Target, a nucleotidyltransferase domain-containing protein from Thermodesulfobacteriota: MKNIEMLKKEIVKRLRPVDPKSVILFGSHAYGKPDGESDIDLYVVTKDDFIPQNYHEKRKIVRRISRSLMDLRLKVSLDLMVHTSPMNKKFYALRSSFAKEIQEKGIRLL

Starting design, an 82-residue minibinder: MKKEEKMKRLKRVFNNKIKELKREAKEFLEDKKEFFEKYFGKSNSEKAKKEYKEFVKEVKKDAKKEIKELAEDMEEAEKEVQ

Predicted structure:
């Protein structure tokens, strides 16, 4: 990817219409030294106010976000993680090193 | 060159979606394991284990279906590149 600032704009452009609660860029493109093989690590929290009761329900939420990014995903390598609002609360409450990394070092795009 | 590049990009998207699927299934199972342990309590751990095993089977079935559908989408997209 030639320009990280343009990538951030392209992500925001595609995700703003789906009205997420937050969009966080993490990993090497946020605080590391990315190269041409590095994934764009993206964490999207939706405004959905429920925890999915089964795997199919969770997949529907992820598909909604992934569809908005599909043309971008063909151009760059994306690793997409999606939570609903209560899933995000539970994730941050774990206080894992991964959750802390996102909270402390991630770049919030929306 | 364009056809080969399109195929490479499609395979990359497929692989990334599979990785995401696997991570989501793992996360979902871990969350539900904790739920079943709390719901049945310590005095009923054998029932909690049984219920969790059945839930794991359901998640595996759903994940296989999602992977199959993704593979079919990839196969169709590959034909359009031809």
């Amino acid at each position: 990817m030639k320009n990280i600032e343009m990538l951030k704009k392209e992500i925001v452009k595609r995700l703003r219409p789906v009205d997420p609660k937050s969009v966080i860029l993490f990993g090497s493109h946020a605080y590391g030294k990315p190269d041409g093989e590095s994934d764009i690590d993206l964490y999207v929290v939706t405004k959905d106010d429920f925890i999915p009761q089964n795997y199919h329900e969770k997949r529907k939420i992820v598909r909604r976000i992934s569809r908005s990014l599909m043309d971008l995903r063909l151009k760059v390598s994306l690793d997409l993680m999606v939570h609903t609002s209560p899933m995000n609360k539970k994730f941050y409450a774990l206080r894992s090193s991964f959750a802390k990394e996102i909270q402390e070092k991630g770049i919030r795009l929306l | 060159m364009k056809k080969e590049e399109k195929m490479k990009r499609l395979k990359r998207v497929f692989n990334n979606k599979i990785k995401e699927l696997k991570r989501e299934a793992k996360e979902f199972l871990e969350d539900k394991k904790e739920f079943f342990e709390k719901y049945f309590g310590k005095s009923n751990s054998e029932k909690a284990k049984k219920e969790y095993k059945e839930f794991v089977k359901e998640v595996k079935k759903d994940a296989k279906k999602e992977i199959k559908e993704l593979a079919e989408d990839m196969e169709e997209a590959e034909k359009e590149v031809q």

The site on the target includes a helical stretch carrying Y55, K58, R59 and R63, a hydrophobic patch at M70 and L74 beside R73, and a loop and strand running from V76 to H83. The binder lays its first helix across this surface, and its second helix reaches the area around target Y55 and R59. All structures and outcomes here are computed, not measured, so a change in binding means a change in how a model rates the interface. Each step is compared with the working design, the best one up to that point.

## Step 1: E27F

E27F gives a predicted loss. Binder E27 forms a salt bridge with target K58 and a hydrogen bond with target H83. Phenylalanine can do neither, and its ring finds no steady contact to compensate, which suggests this spot suits a polar side chain. The starting design stays.

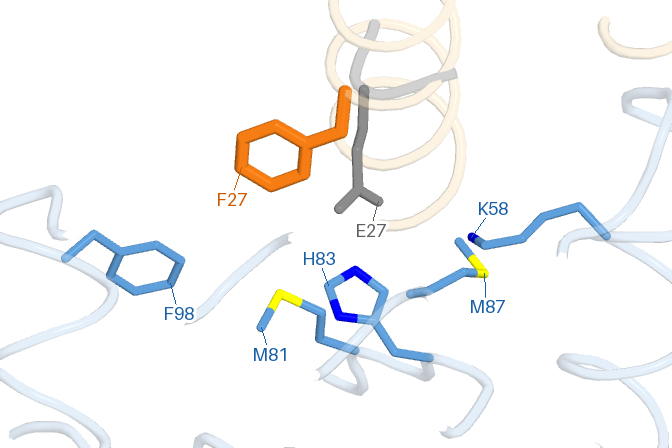
E27F near target K58 and H83, with the old side chain in gray, the new one in orange and target residues in blue. Each close-up shows one of several predicted models, with close polar atoms joined by dashes; only those that persist from model to model count as bonds in the text.

## Step 2: D62F and A63S

Together, D62F and A63S bring a predicted loss. Binder D62 rests against target Y55, which binder A63 only grazes. The model cannot place the variant with confidence, so its contacts are unknown. The ring may be too bulky, but the serine could also be responsible. Neither is kept.

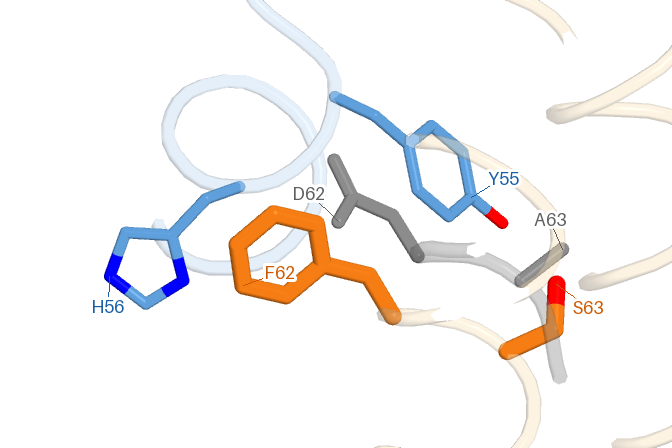
D62F and A63S beside target Y55 and H56.

## Step 3: E24D

The result of E24D is a predicted gain. Binder E24 lies against target K58 and V62 and pairs its charge with target R59. Aspartate, one carbon shorter, gives up the contact with target V62 but forms salt bridges with both K58 and R59. The shorter reach seems to position the carboxylate better between these basic residues. E24D enters the working design.

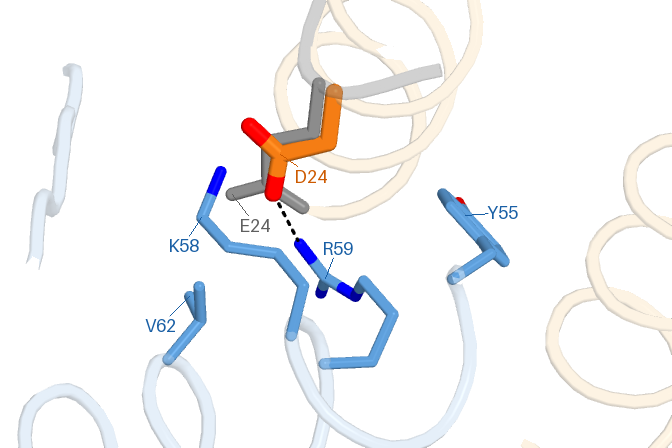
E24D among target Y55, K58, R59 and V62.

## Step 4: N16D and A25S

N16D with A25S leaves predicted binding about level. Binder D16 keeps the asparagine's hydrogen bond to target S77, though its negative charge sits near target D39. Binder S25 touches target Y55 as the alanine does. Both main contacts survive, consistent with the flat result, and the pair is not adopted.

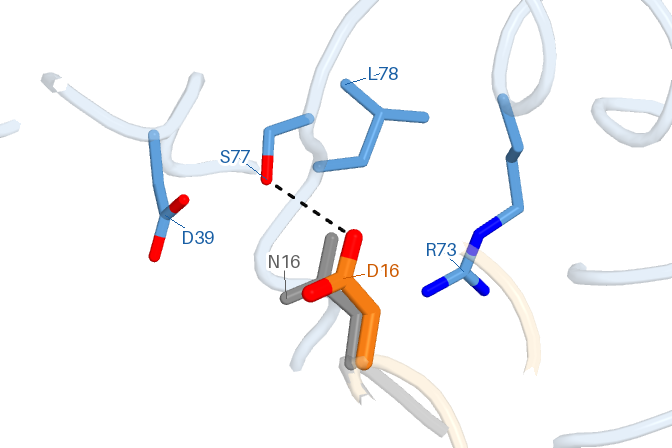
N16D near target D39 and S77.

## Step 5: R12M and D62V

Combining R12M and D62V yields a predicted gain. Binder M12 loses the arginine's hydrogen bond to the backbone of target L74 but still lies along target V76 and S77. Binder V62 extends the aspartate's contact with target Y55 to H56 and R59. A compact nonpolar side chain plausibly fits better against the tyrosine ring, though the credit cannot be split between the substitutions. Both are carried forward.

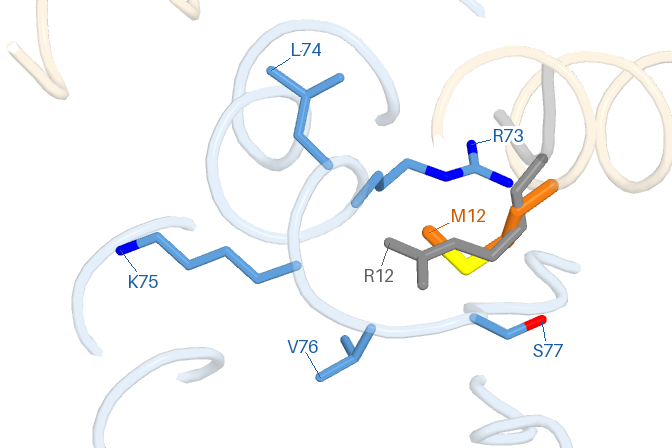
R12M beside target L74, V76 and S77.

## Step 6: Y39R and E58N

A large predicted loss follows Y39R and E58N. Binder position 39 has no steady target contact before or after. Binder E58 lies against target Y55 and hydrogen bonds to the backbone of Y55 and H56, while the shorter, neutral asparagine loses all of this. That makes E58N the likelier cause, although Y39R could disturb the binder's own fold. Both are dropped.

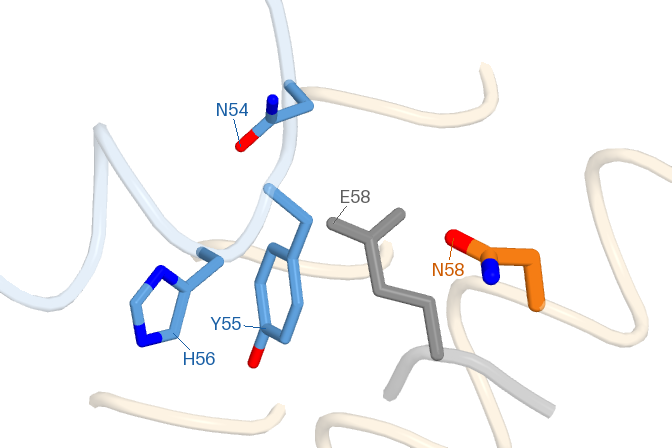
E58N near target N54, Y55 and H56.

## Step 7: E20F and E78L

E20F plus E78L produces a large predicted loss. Binder E20 makes a salt bridge with target R73 and a hydrogen bond to the backbone of target L80, neither of which a phenyl ring can supply. Binder E78 only brushes target L74. Position 20 is therefore the stronger suspect, but the variant has no reliable placement to check this against. The working design stands.

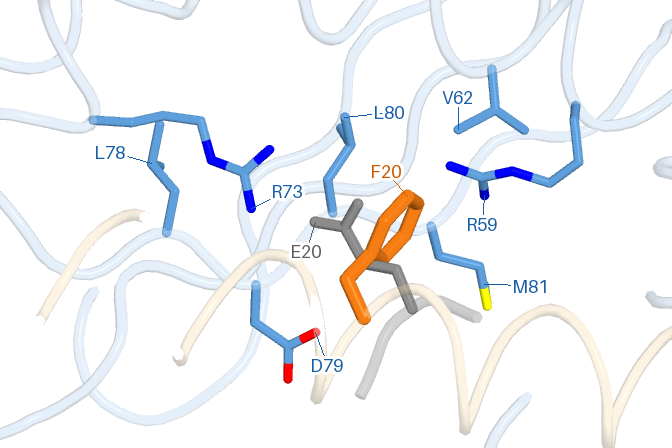
E20F near target R73, D79 and L80.

## Step 8: D24R

On its own, D24R causes a large predicted loss. It replaces the binder's salt-bridge partner for target K58 and R59 with a long, positively charged side chain. The model finds no convincing arrangement for the complex, and repulsion from those basic residues is the natural inference. Binder D24 stays.

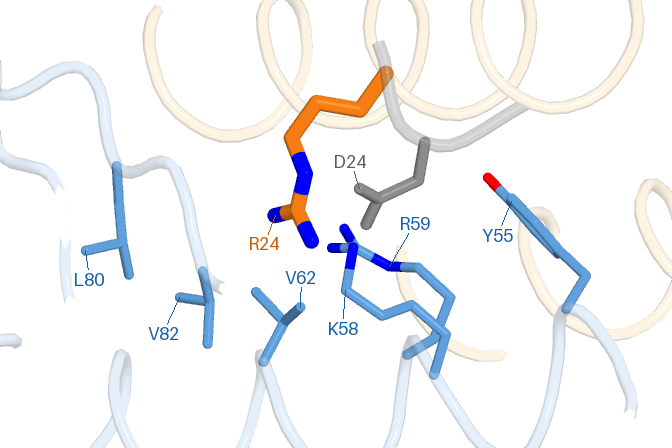
D24R near target K58 and R59, with the variant laid onto the earlier design's pose.

## Step 9: L21I and A25V

L21I and A25V come out as a predicted loss. Binder L21 leans on target R59 and hydrogen bonds to target Y55 through its backbone, whereas I21 hardly reaches either. Binder V25 still touches target Y55. Both new side chains branch close to the backbone, which may fit poorly where the helix runs so near the target. Neither is retained.

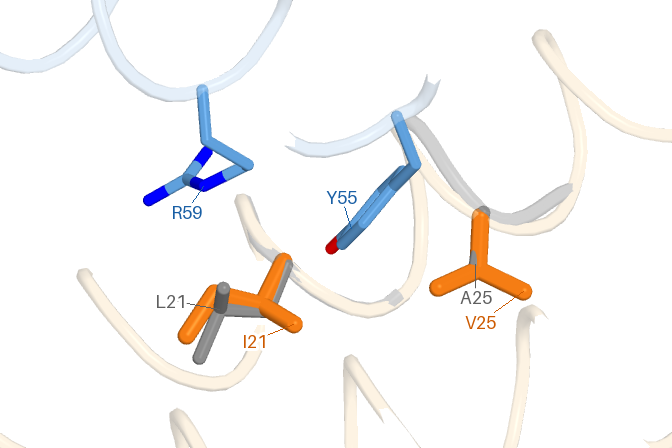
L21I and A25V beside target Y55 and R59.

## Step 10: L21I and E58N

Pairing L21I with E58N gives a large predicted loss. Binder I21 keeps the backbone hydrogen bond to target Y55 but loses the leucine's contact with target R59. Binder N58 again fails to hold the backbone of target Y55 and H56. The drop exceeds that of step 9, pointing toward position 58 without isolating it. The pair is discarded.

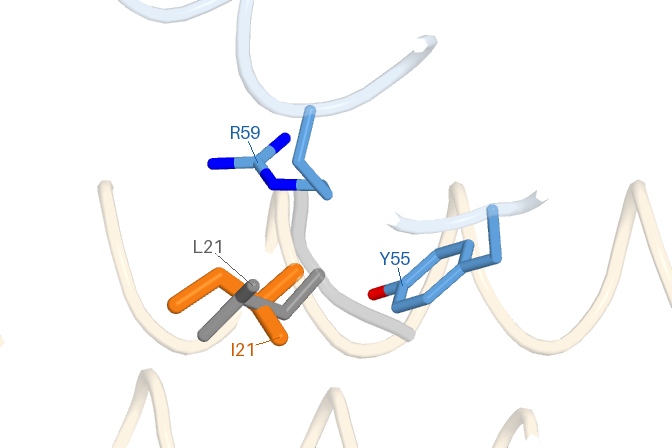
L21I next to target Y55 and R59.

## Step 11: L21R and F28Y

With L21R and F28Y, the design shows a large predicted loss. Binder L21 contacts target R59, so an arginine here could bring like charges together. Binder F28 sits against target N54, Y55 and K58, where an added hydroxyl might lack room. No dependable pose emerges to separate these explanations, and neither substitution is kept.

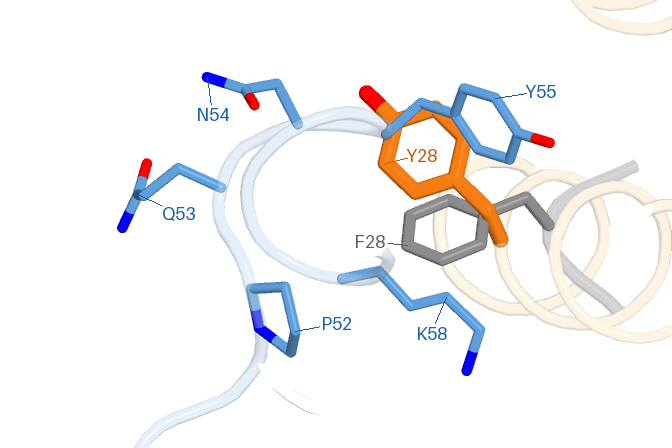
F28Y near target P52, N54, Y55 and K58.

## Step 12: L21Y

L21Y alone registers a predicted loss. Binder Y21 preserves both the backbone hydrogen bond to target Y55 and the contact with target R59, so its own contacts do not explain the result. Nearby, binder E20 loses its hydrogen bond to target L80 and gains a salt bridge with R59, hinting that the larger ring shifts the helix. Leucine remains.

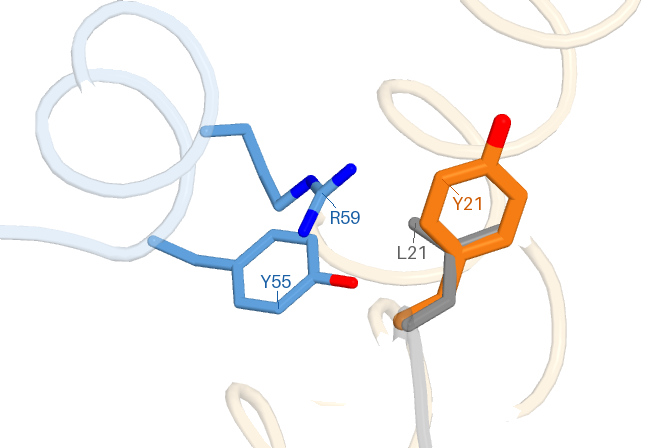
L21Y beside target Y55 and R59.

## Step 13: V13R

V13R makes essentially no predicted difference. Binder R13 touches target L74 as the valine does, presumably through the nonpolar part of its side chain. Binder N16 trades its hydrogen bond with target S77 for one to the backbone of R73. The position appears to have room for a long, flexible residue, but the working design keeps valine.

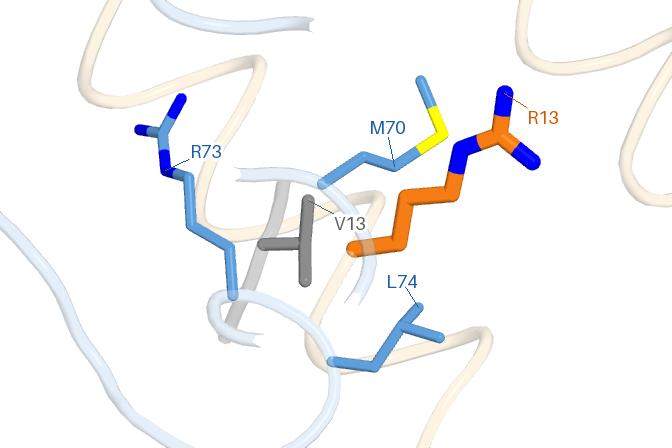
V13R near target M70, R73 and L74.

## Step 14: V13Y and E58L

The outcome of V13Y with E58L is a large predicted loss. Binder Y13 broadens the valine's contact with target L74 to include M70 and R73. Binder L58, however, cannot make the glutamate's hydrogen bonds to the backbone of target Y55 and H56, and it has no steady contact. Binder E20 also lets go of the target L80 backbone. These lost polar interactions may outweigh the extra packing, and both substitutions are set aside.

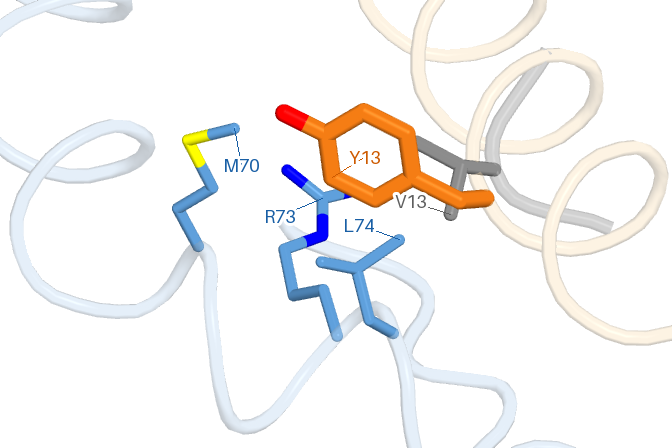
V13Y against target M70, R73 and L74.

## Step 15: L10I and F14Y

L10I and F14Y deliver a predicted gain. Neither binder position has a steady target contact beforehand, and afterward Y14 merely skims target M70, so direct contacts explain little. The effect may come from a small adjustment of the helix: binder V13 now reaches target M70 and R73, and binder R9 hydrogen bonds to the backbone of target K75. Both substitutions join the working design.

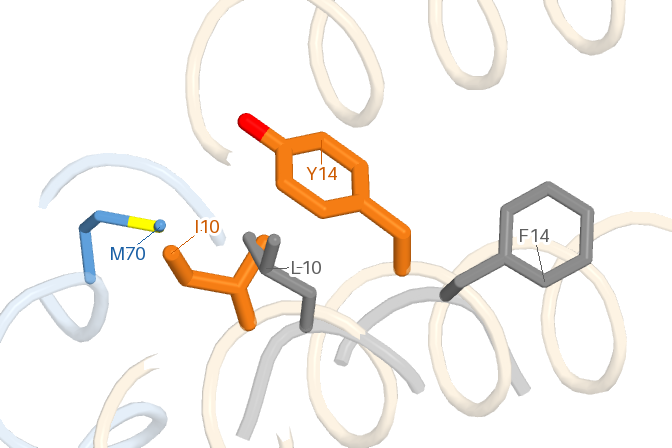
F14Y and L10I near target M70.

## Step 16: R9N and K17M

R9N together with K17M leads to a predicted loss. Binder R9 hydrogen bonds to the backbone of target L74 and K75, while the shorter asparagine holds only L74. Binder K17 lies along target R73, a contact that methionine exchanges for a faint one with target R59. Either change could loosen this end of the interface, and neither is taken up.

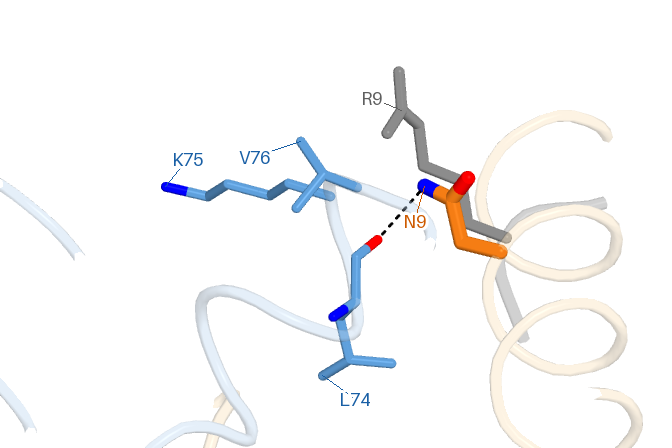
R9N beside target L74, K75 and V76.

## Step 17: E20N and E58N

For E20N with E58N, the model returns a large predicted loss. The pair removes the binder carboxylates that engage target R73 and the L80 backbone in one area, and the Y55 and H56 backbone in another. The variant cannot be positioned with any certainty, perhaps because separate anchors weaken at once. Both glutamates stay.

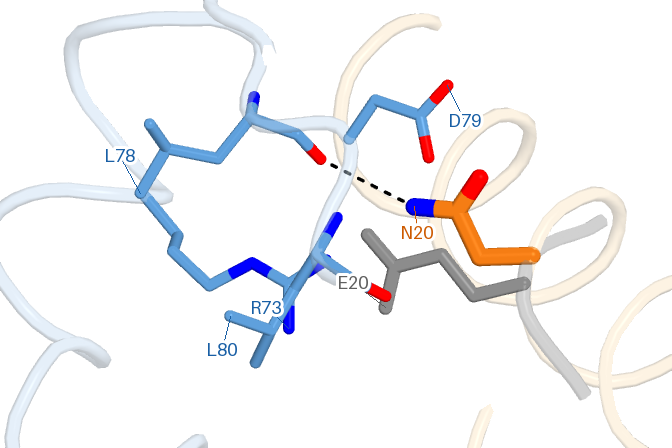
E20N near target R73, D79 and L80.

## Step 18: L21A

L21A results in a large predicted loss. Binder A21 retains the backbone hydrogen bond to target Y55 but is too short to reach target R59. Farther along the helix, binder R9 loses its hold on the target L74 and K75 backbone. With step 12, this suggests that leucine's size and shape help seat the whole helix. It is kept.

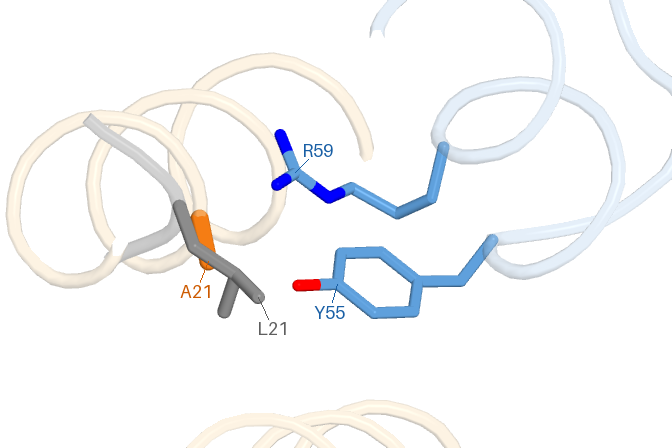
L21A beside target Y55 and R59.

## Step 19: N16L and E20N

N16L and E20N amount to a large predicted loss. Binder L16 replaces the hydrogen bond to target S77 with nonpolar contact along S77 and L78. Binder N20 still touches target D79 but loses the salt bridge with R73 and the hydrogen bond to the L80 backbone. Relieving the like-charge contact with target D79 does not appear to make up for these losses. Neither substitution is adopted.

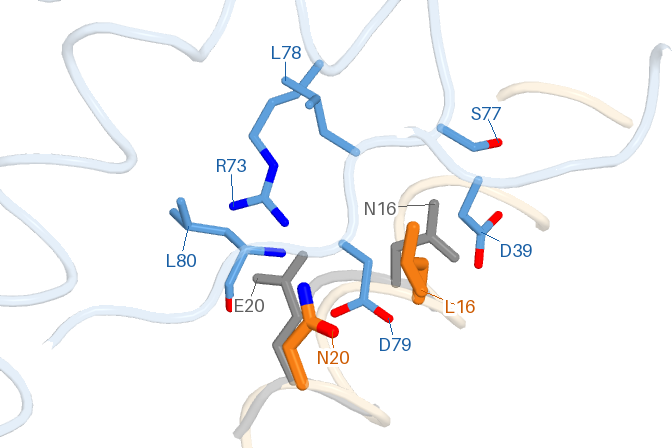
E20N and N16L near target R73, S77, D79 and L80.

## The final design

The best design overall is the one from step 15, carrying L10I, R12M, F14Y, E24D and D62V. It shows a large predicted gain over the start, and its interface is modelled with confidence.

Final sequence: MKKEEKMKRIKMVYNNKIKELKRDAKEFLEDKKEFFEKYFGKSNSEKAKKEYKEFVKEVKKVAKKEIKELAEDMEEAEKEVQ

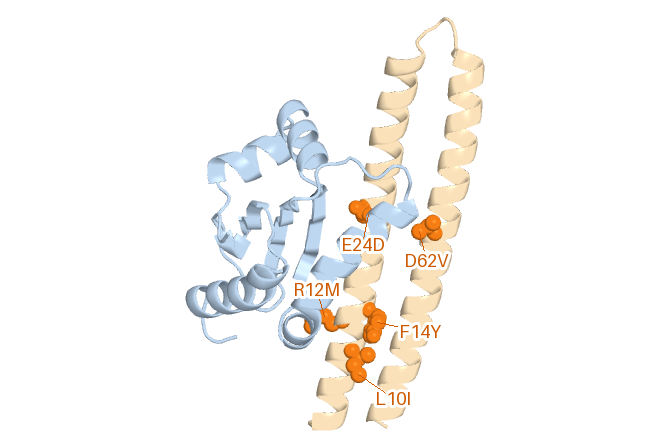
The final complex, with the target in pale blue, the binder in pale orange and side chains that differ from the start as orange spheres.

## What the target wants

The predictions favor acidic binder side chains facing the target's basic residues and exposed backbone. The clearest case is position 24, between target K58 and R59, where aspartate does better than glutamate and arginine does far worse. Binder E27 suits target H83 better than phenylalanine does. Binder E20 engages target R73 and the L80 backbone, and binder E58 holds the backbone of target Y55 and H56. Every variant replacing either shows a large predicted loss, though always alongside a second substitution.

Around target Y55 and R59, the predictions favor closely fitted nonpolar residues. Binder position 21 prefers leucine to both the smaller alanine and the larger tyrosine. Binder A25, F28 and V62 surround the target tyrosine, with the support for V62 coming from a paired change. Toward target M70 through S77, the favored design uses R9 for backbone hydrogen bonds and M12 and V13 for packing, with I10 and Y14 possibly helping indirectly. Position 13 also tolerates arginine.

The changes to avoid, by these predictions, are a positive charge facing target K58 and R59, a different side-chain size at binder position 21, and the removal of the binder's anchoring carboxylates, even in exchange for more nonpolar contact.